The target is ribosomal RNA large subunit methyltransferase J, from Pseudomonadota: MLSYRHAFHAGNHADVLKHLVLVQLIEYLKQKDKPFWVIDTHAGAGIYGLDIGHATKLAEHEGGISRLWLRNDLPAAVAAYVDTVRPLNTKGAEEKPTAYPGSPWIAYQLLRPEDRLRLFELHTTDIKLLADNFHDAGRKVMVTLGDGFAGLKALLPPPRRALTLIDPSYETAADYRNVHKTLEAAIERFPTGTYAIWYPILTKPEARSLPEKLKAIADKAGKPWLNTTLTVRKQPPGTFGMPGSGMFIVNPAWTLENTLRETLPWLVEALREDGGASFSLETGTGEDAVETVKPRTERSVRTPLRPSRRPQSR

The starting design is a 68-residue minibinder: QRRMSREDRRRRERLKEILRELIAAIQEKIIIIVNDDDDDDEDEDEIDNLQPLNFKLIKLLAFLEKQE

Folding the sequences together gives this model.
Amino acid sequence: MLSYRHAFHAGNHADVLKHLVLVQLIEYLKQKDKPFWVIDTHAGAGIYGLDIGHATKLAEHEGGISRLWLRNDLPAAVAAYVDTVRPLNTKGAEEKPTAYPGSPWIAYQLLRPEDRLRLFELHTTDIKLLADNFHDAGRKVMVTLGDGFAGLKALLPPPRRALTLIDPSYETAADYRNVHKTLEAAIERFPTGTYAIWYPILTKPEARSLPEKLKAIADKAGKPWLNTTLTVRKQPPGTFGMPGSGMFIVNPAWTLENTLRETLPWLVEALREDGGASFSLETGTGEDAVETVKPRTERSVRTPLRPSRRPQSR
Amino acid sequence: QRRMSREDRRRRERLKEILRELIAAIQEKIIIIVNDDDDDDEDEDEIDNLQPLNFKLIKLLAFLEKQE
């Protein structure tokens, strides 16, 4: 069952980053035999039809997944992501994809028989389509009509390892506050969980401040984190567009940083719209932002293992 | 222009309210079952019974909201 509601954004440059990271996190969890959960707080409709009939307007996927579709030089992490899109596109998609899997469907395709998918969606139209798409999934998939922020609280702590994706619409200022509050509560209830937060790069104050607030939460909790962004164009003054997006990961797969370091330079060039395209990749060990850490002067001592890495502005 | 009586509109809104309550009750039970660390086959069978009902009620609620 395809959704055309909010399908306008499906497969754009933000979805490329989000889903590339999601694939890497899921594949890491699969390396151990023990079952795990994937929790999606804002699941959407599951599967989206890409723009076929909107004649004069460049579709957003033409700046995302469609740029990757015919390439024969994909890095391994990009190829793994694109391979999650191909099963929906077996007919009439030789030049570009015609359908795009949302995060729930990507996860569903990757999960083993013993793994579980837990989905929340509040919007009645989207949840109907989501339920239709997962009608035959049986006990593997839980589909819940509800607020994903509240629903996550009810699920934590799970009886298994878990990856949680937090990806609200960000249509209201409340979404930014709820992401902050929800991550803080989630770490307290389930400190070993992996949490993946998608966020837009926008000029509004709450969007500009969110990444640093997420770092502060993870630092206060003593949790390692990774923050990555992908920007495809300059952000003109006074614009409403989203020139880029980010993924903030608490308790990231230890392999993720190196994978992204090797992948993002290629991906930026593949998705570049102008000279302002860039990426960032940053990690933290979970100590330095919260406590009084002595300045890096004579005899300063650093926290071990993963020192903070701040990518240069590009 | 309205095509339903005032009483028909009240009945429709009451039906949607009942559906939301039933959906919430079923979903709360499913959440309790999935979080049970016991994880035996009997619990999974109960989800197989509840989840199809959950989907049918969601579809009915979406239908009633779309009729507006």

The site spans a helical stretch of the target from T124 to F134, strands carrying W37, R118 and V141 through L145, and nearby residues including R139 and L155. The binder lays two helices across it. The first faces the target's W37, M142 and L145, while the second runs from the target's R139 to its T124.

All the structures and outcomes here come from computation, and none has been measured in a lab. Each round mutates the best design so far, called the parent, and is judged against it.

Round 1 tries A62Q, which is predicted to impair binding severely. In the parent, this alanine on the second helix rests against the target's K128. The variant has no reliable pose to inspect, but a plausible reading is that the helices sit too close here for glutamine's longer side chain. The mutation is dropped.

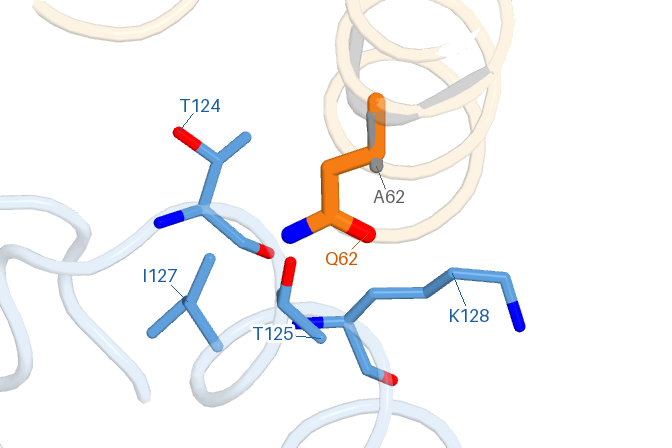
A62Q laid onto the parent's pose near target T124, T125, I127 and K128, with the old side chain in gray, the new one in orange and target residues in blue. Dashes in these pictures mark polar contacts in a single prediction; only those that persist from model to model count as bonds in the text.

In round 2, V34W is expected to reduce affinity sharply. The binder's V34, on the first helix, nestles against the target's W37 and R118. With tryptophan there, the complex can no longer be modelled with confidence. The large, rigid ring probably overfills a space that suits a compact branched side chain, and valine stays.

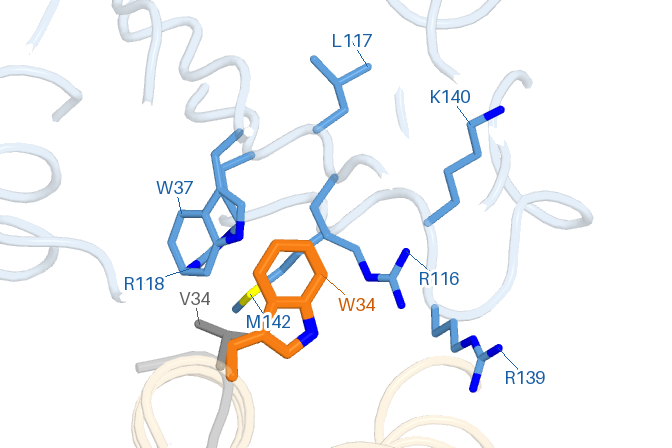
V34W among target W37, R116, L117, R118, R139, K140 and M142.

Round 3 combines I23E+I47V+E65I, and the set is predicted to diminish binding greatly. In the parent, I23 touches the target's L145, I47 lies against its R139, and E65 hydrogen-bonds to its T124. The mutations put a charge beside a leucine, shorten a hydrophobic side chain and remove a hydrogen-bond acceptor. Any of these could hurt, and with no trustworthy pose the blame cannot be assigned. All three are discarded.

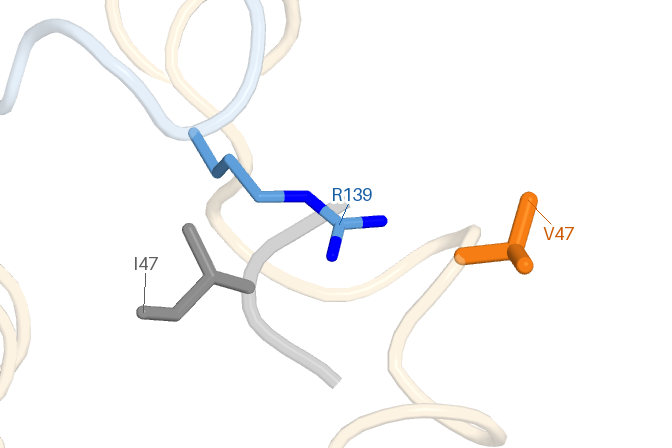
I47V laid onto the parent's pose beside target R139.

V34I+D45L+L61F, in round 4, is predicted to impair binding. On the binder, I34 keeps valine's contacts and adds the target's M142, while F61 keeps the target's T124 and reaches its L145. However, L45 gives up the aspartate's salt bridge to the target's R139. Elsewhere, the binder's Q27 and E65 lose their hydrogen bonds, and its I31 slips off the target's M142. The added hydrophobic contact apparently fails to cover these losses, though no single mutation can be blamed. The parent stands.

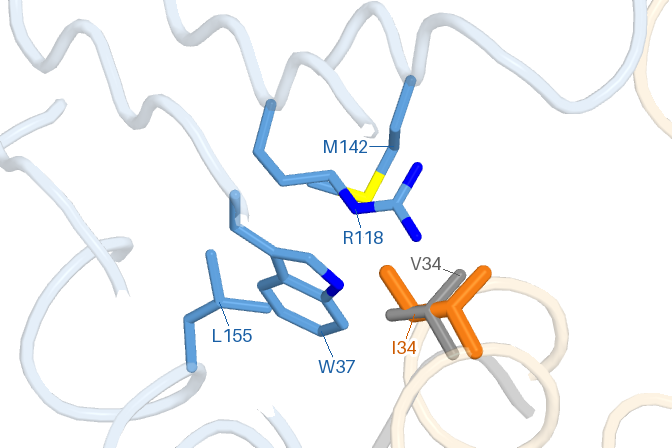
V34I with target W37, R118, M142 and L155.

Round 5 makes E65D and leaves predicted binding about the same. Near the end of the second helix, aspartate touches and hydrogen-bonds to the target's T124 just as glutamate does. A carboxylate seems able to serve at either length, and the parent keeps E65.

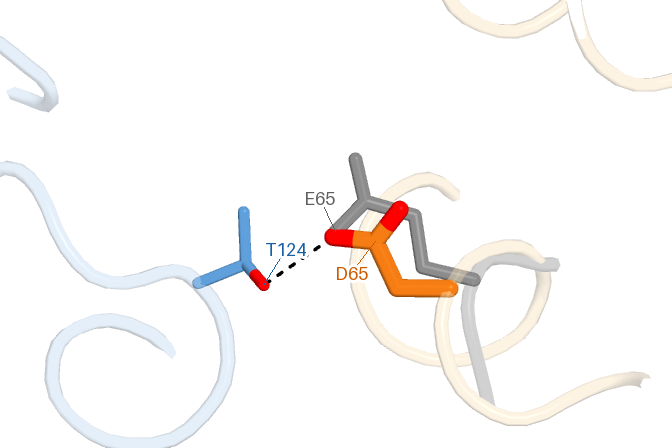
E65D next to target T124.

Round 6 brings I30M, which is expected to enhance affinity. Both isoleucine and methionine at this first-helix position lie against the target's M142. Nearby, the binder's D48 settles against the target's R139, while its I31 eases away from M142. These shifts do not clearly explain the gain, although a flexible, unbranched methionine may fit the surface more comfortably. The I30M design becomes the parent.

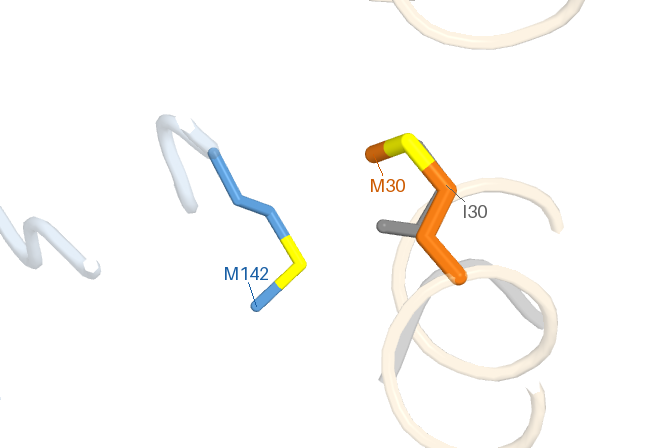
I30M against target M142.

With I31H in round 7, the design is expected to have reduced affinity. The parent's I31 only grazes the target's M142, A154 and L155. Histidine makes firmer contact with A154 and L155 and hydrogen-bonds to the backbone of A154, so the contacts alone do not account for the decline. A new hydrogen bond is no guarantee of progress, since a polar group must shed water to form it. Isoleucine remains.

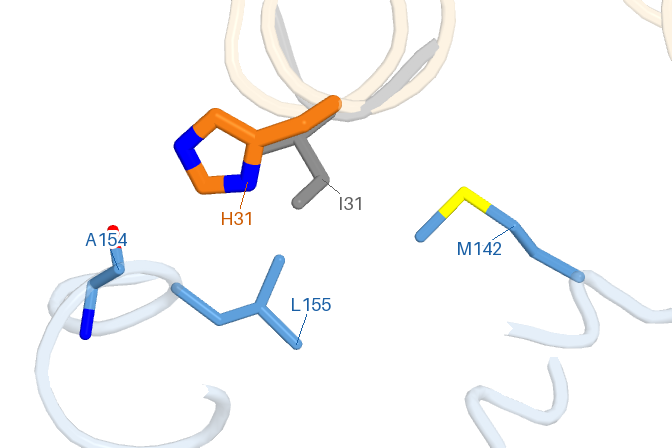
I31H near target M142, A154 and L155.

Round 8 tests D45E, with no appreciable change in predicted affinity. The binder's D45 forms a salt bridge with the target's R139, whereas the longer glutamate hardly reaches a contact with it. That bridge looks dispensable, perhaps because the binder's E44 and D48 also pair with the same arginine. The mutation is not kept.

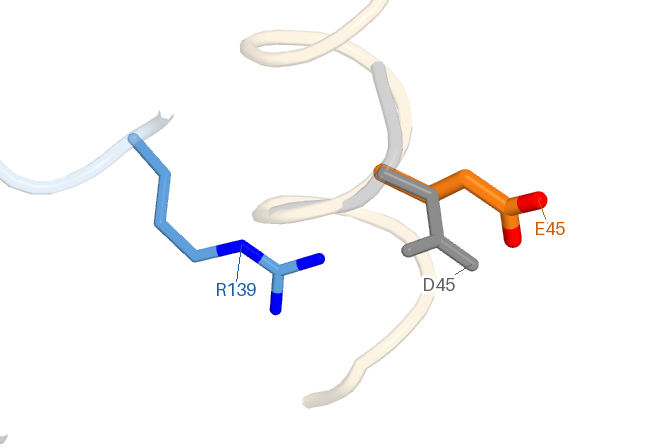
D45E beside target R139.

Round 9 introduces E13A+N35M+I47F, which is predicted to boost binding. The binder's position 13 has no lasting contact with the target before or after. At the end of the first helix, N35 trades a hydrogen bond to the backbone of the target's L155 for methionine's contacts with W37, L155 and P158, a largely nonpolar patch. On the second helix, F47 keeps isoleucine's contact with the target's R139 and extends to its M142.

Around them, the binder's I31 regains the target's M142, and its Q51 adds a hydrogen bond to the backbone of G138, while its E44 loses a salt bridge to the target's R116. Fuller hydrophobic coverage is a likely reason for the gain, but the credit belongs to the set. All three mutations pass into the new parent.

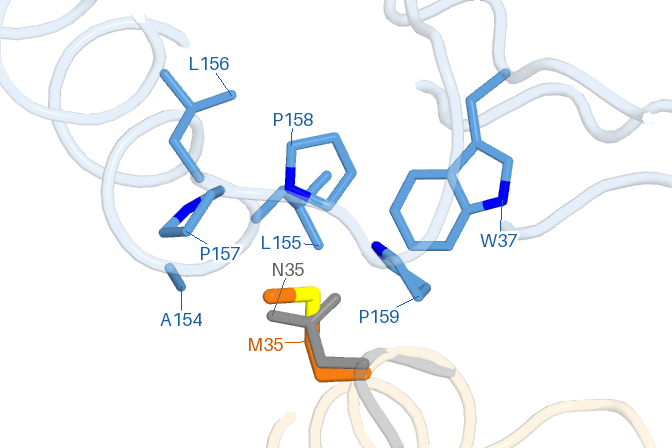
N35M with target W37, A154, L155, L156, P157, P158 and P159.

F55K, in round 10, is predicted to diminish binding drastically. The binder's F55 sits in the middle of the second helix, surrounded by the target's A131, F134, H135 and V143. Lysine keeps A131 and hydrogen-bonds to the backbone of F134, but gives up the rest. The binder's Q51 also loses its bonds to the backbone of the target's G138 and V143. The ring seems both to fill a hydrophobic hollow and to steady its polar neighbor, which a thin, charged chain does poorly. Phenylalanine stays.

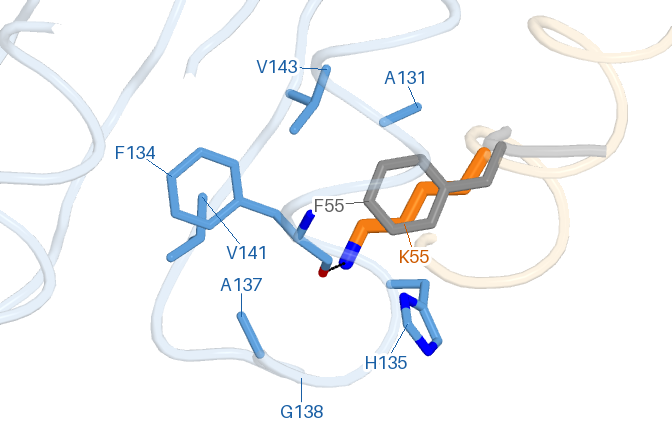
F55K among target A131, F134, H135, A137, G138, V141 and V143.

In round 11, K59R is expected to leave affinity essentially unchanged. One turn along from the binder's F55, either side chain forms a salt bridge with the target's D132. The positive charge is preserved, and arginine offers no evident advantage, so lysine is retained.

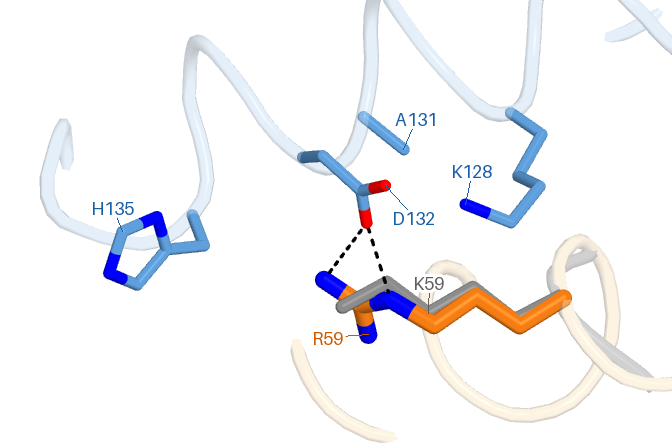
K59R near target K128, A131, D132 and H135.

Round 12 tries I31Y, and predicted binding holds roughly level. In this parent, I31 touches the target's M142, A154 and L155. Tyrosine keeps L155 and hydrogen-bonds to the backbone of A154, but leaves M142. The binder's Q27 also loses its bond to the backbone of the target's L145, and its M35 parts from P158. Gains and losses may cancel, and the parent is unchanged.

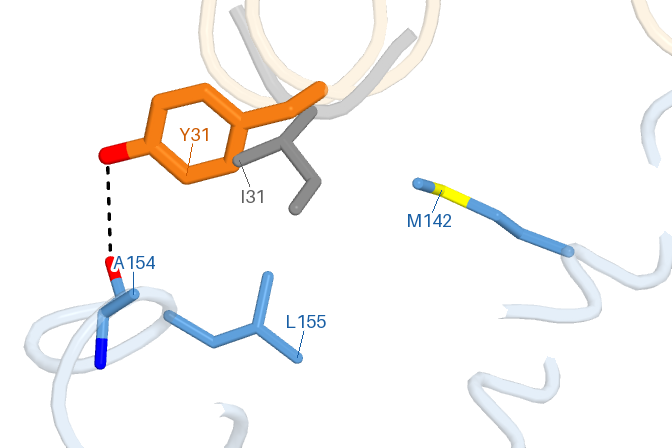
I31Y with target M142, A154 and L155.

R6P+E44T+D48L, in round 13, makes little difference to expected affinity. The binder's position 6 stays clear of the target. T44 replaces a salt bridge to the target's R139 with a hydrogen bond, and L48 replaces another with nonpolar contact against G138 and R139. Arginine has a hydrocarbon stalk as well as a charged tip, which may be why it accepts such different partners. None of these mutations carries forward.

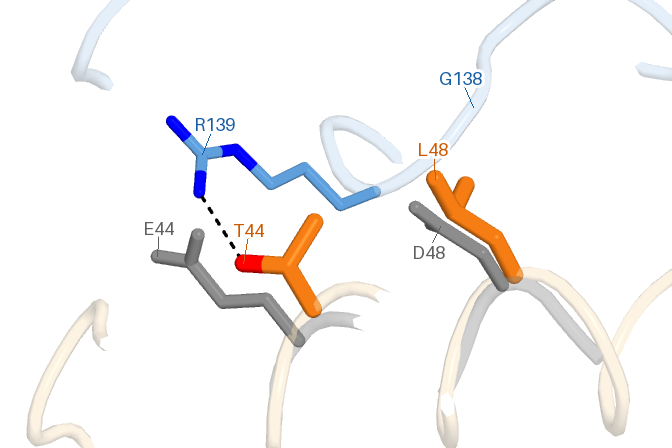
D48L and E44T beside target G138 and R139.

Round 14 combines I31H+V34I+D38N and is predicted to bind about as well as the parent. The binder's H31 touches the target's A154 and L155 but not M142, I34 matches valine's contacts, and N38 in the loop stays off the target. The binder's D37 gains contact with the target's R160, while Q27 and M35 lose the same contacts as in round 12. Histidine's earlier penalty does not show here, possibly because the parent or the accompanying mutations differ. The set is not adopted.

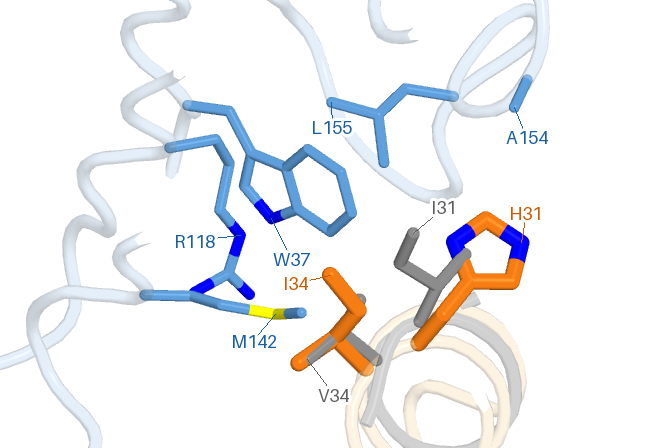
V34I and I31H with target W37, R118, M142, A154 and L155.

Round 15 takes D38N alone, which has no clear effect on predicted binding. Neither aspartate nor asparagine at this loop position holds a contact with the target, so the charge appears to matter little. The parent is kept.

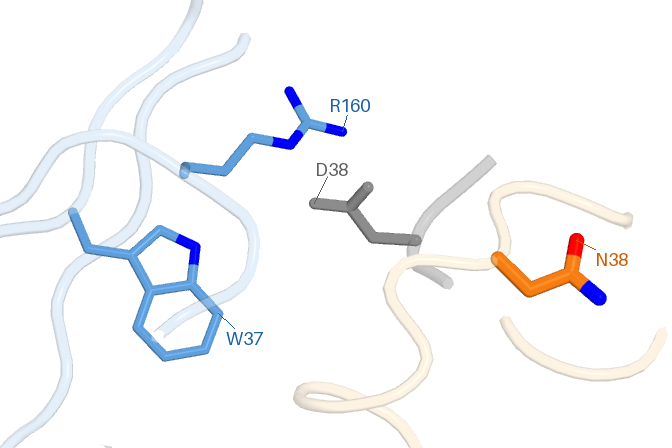
D38N near target W37 and R160.

The best design overall is the round 9 parent, carrying E13A+I30M+N35M+I47F. It has a confidently modelled interface and is predicted to bind far better than the starting design: QRRMSREDRRRRARLKEILRELIAAIQEKMIIIVMDDDDDDEDEDEFDNLQPLNFKLIKLLAFLEKQE

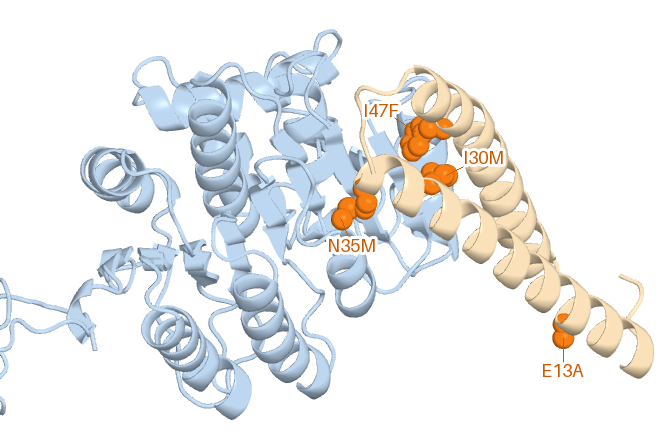
The final complex, with the target in pale blue, the binder in pale orange and side chains that differ from the start as orange spheres.

For this target, the predictions favor well-fitted hydrophobic side chains over the strands and the patch beside them. That means methionine at binder position 30 against the target's M142, and valine or isoleucine at 34 against its W37 and R118. M35 and F47 extend this coverage, though they are supported only as part of a set. On the second helix, the predictions favor an aromatic ring at 55 and a small residue at 62.

The modelled polar contacts worth preserving run from the binder's Q27, Q51 and N54 to the target's backbone, with a positive charge at 59 for the target's D132 and a carboxylate at 65 for its T124. The acidic residues facing the target's R139 leave more room for change. Avoid tryptophan at 34, lysine at 55 and glutamine at 62, and expect no gain from a polar ring at 31, even when it makes a new hydrogen bond.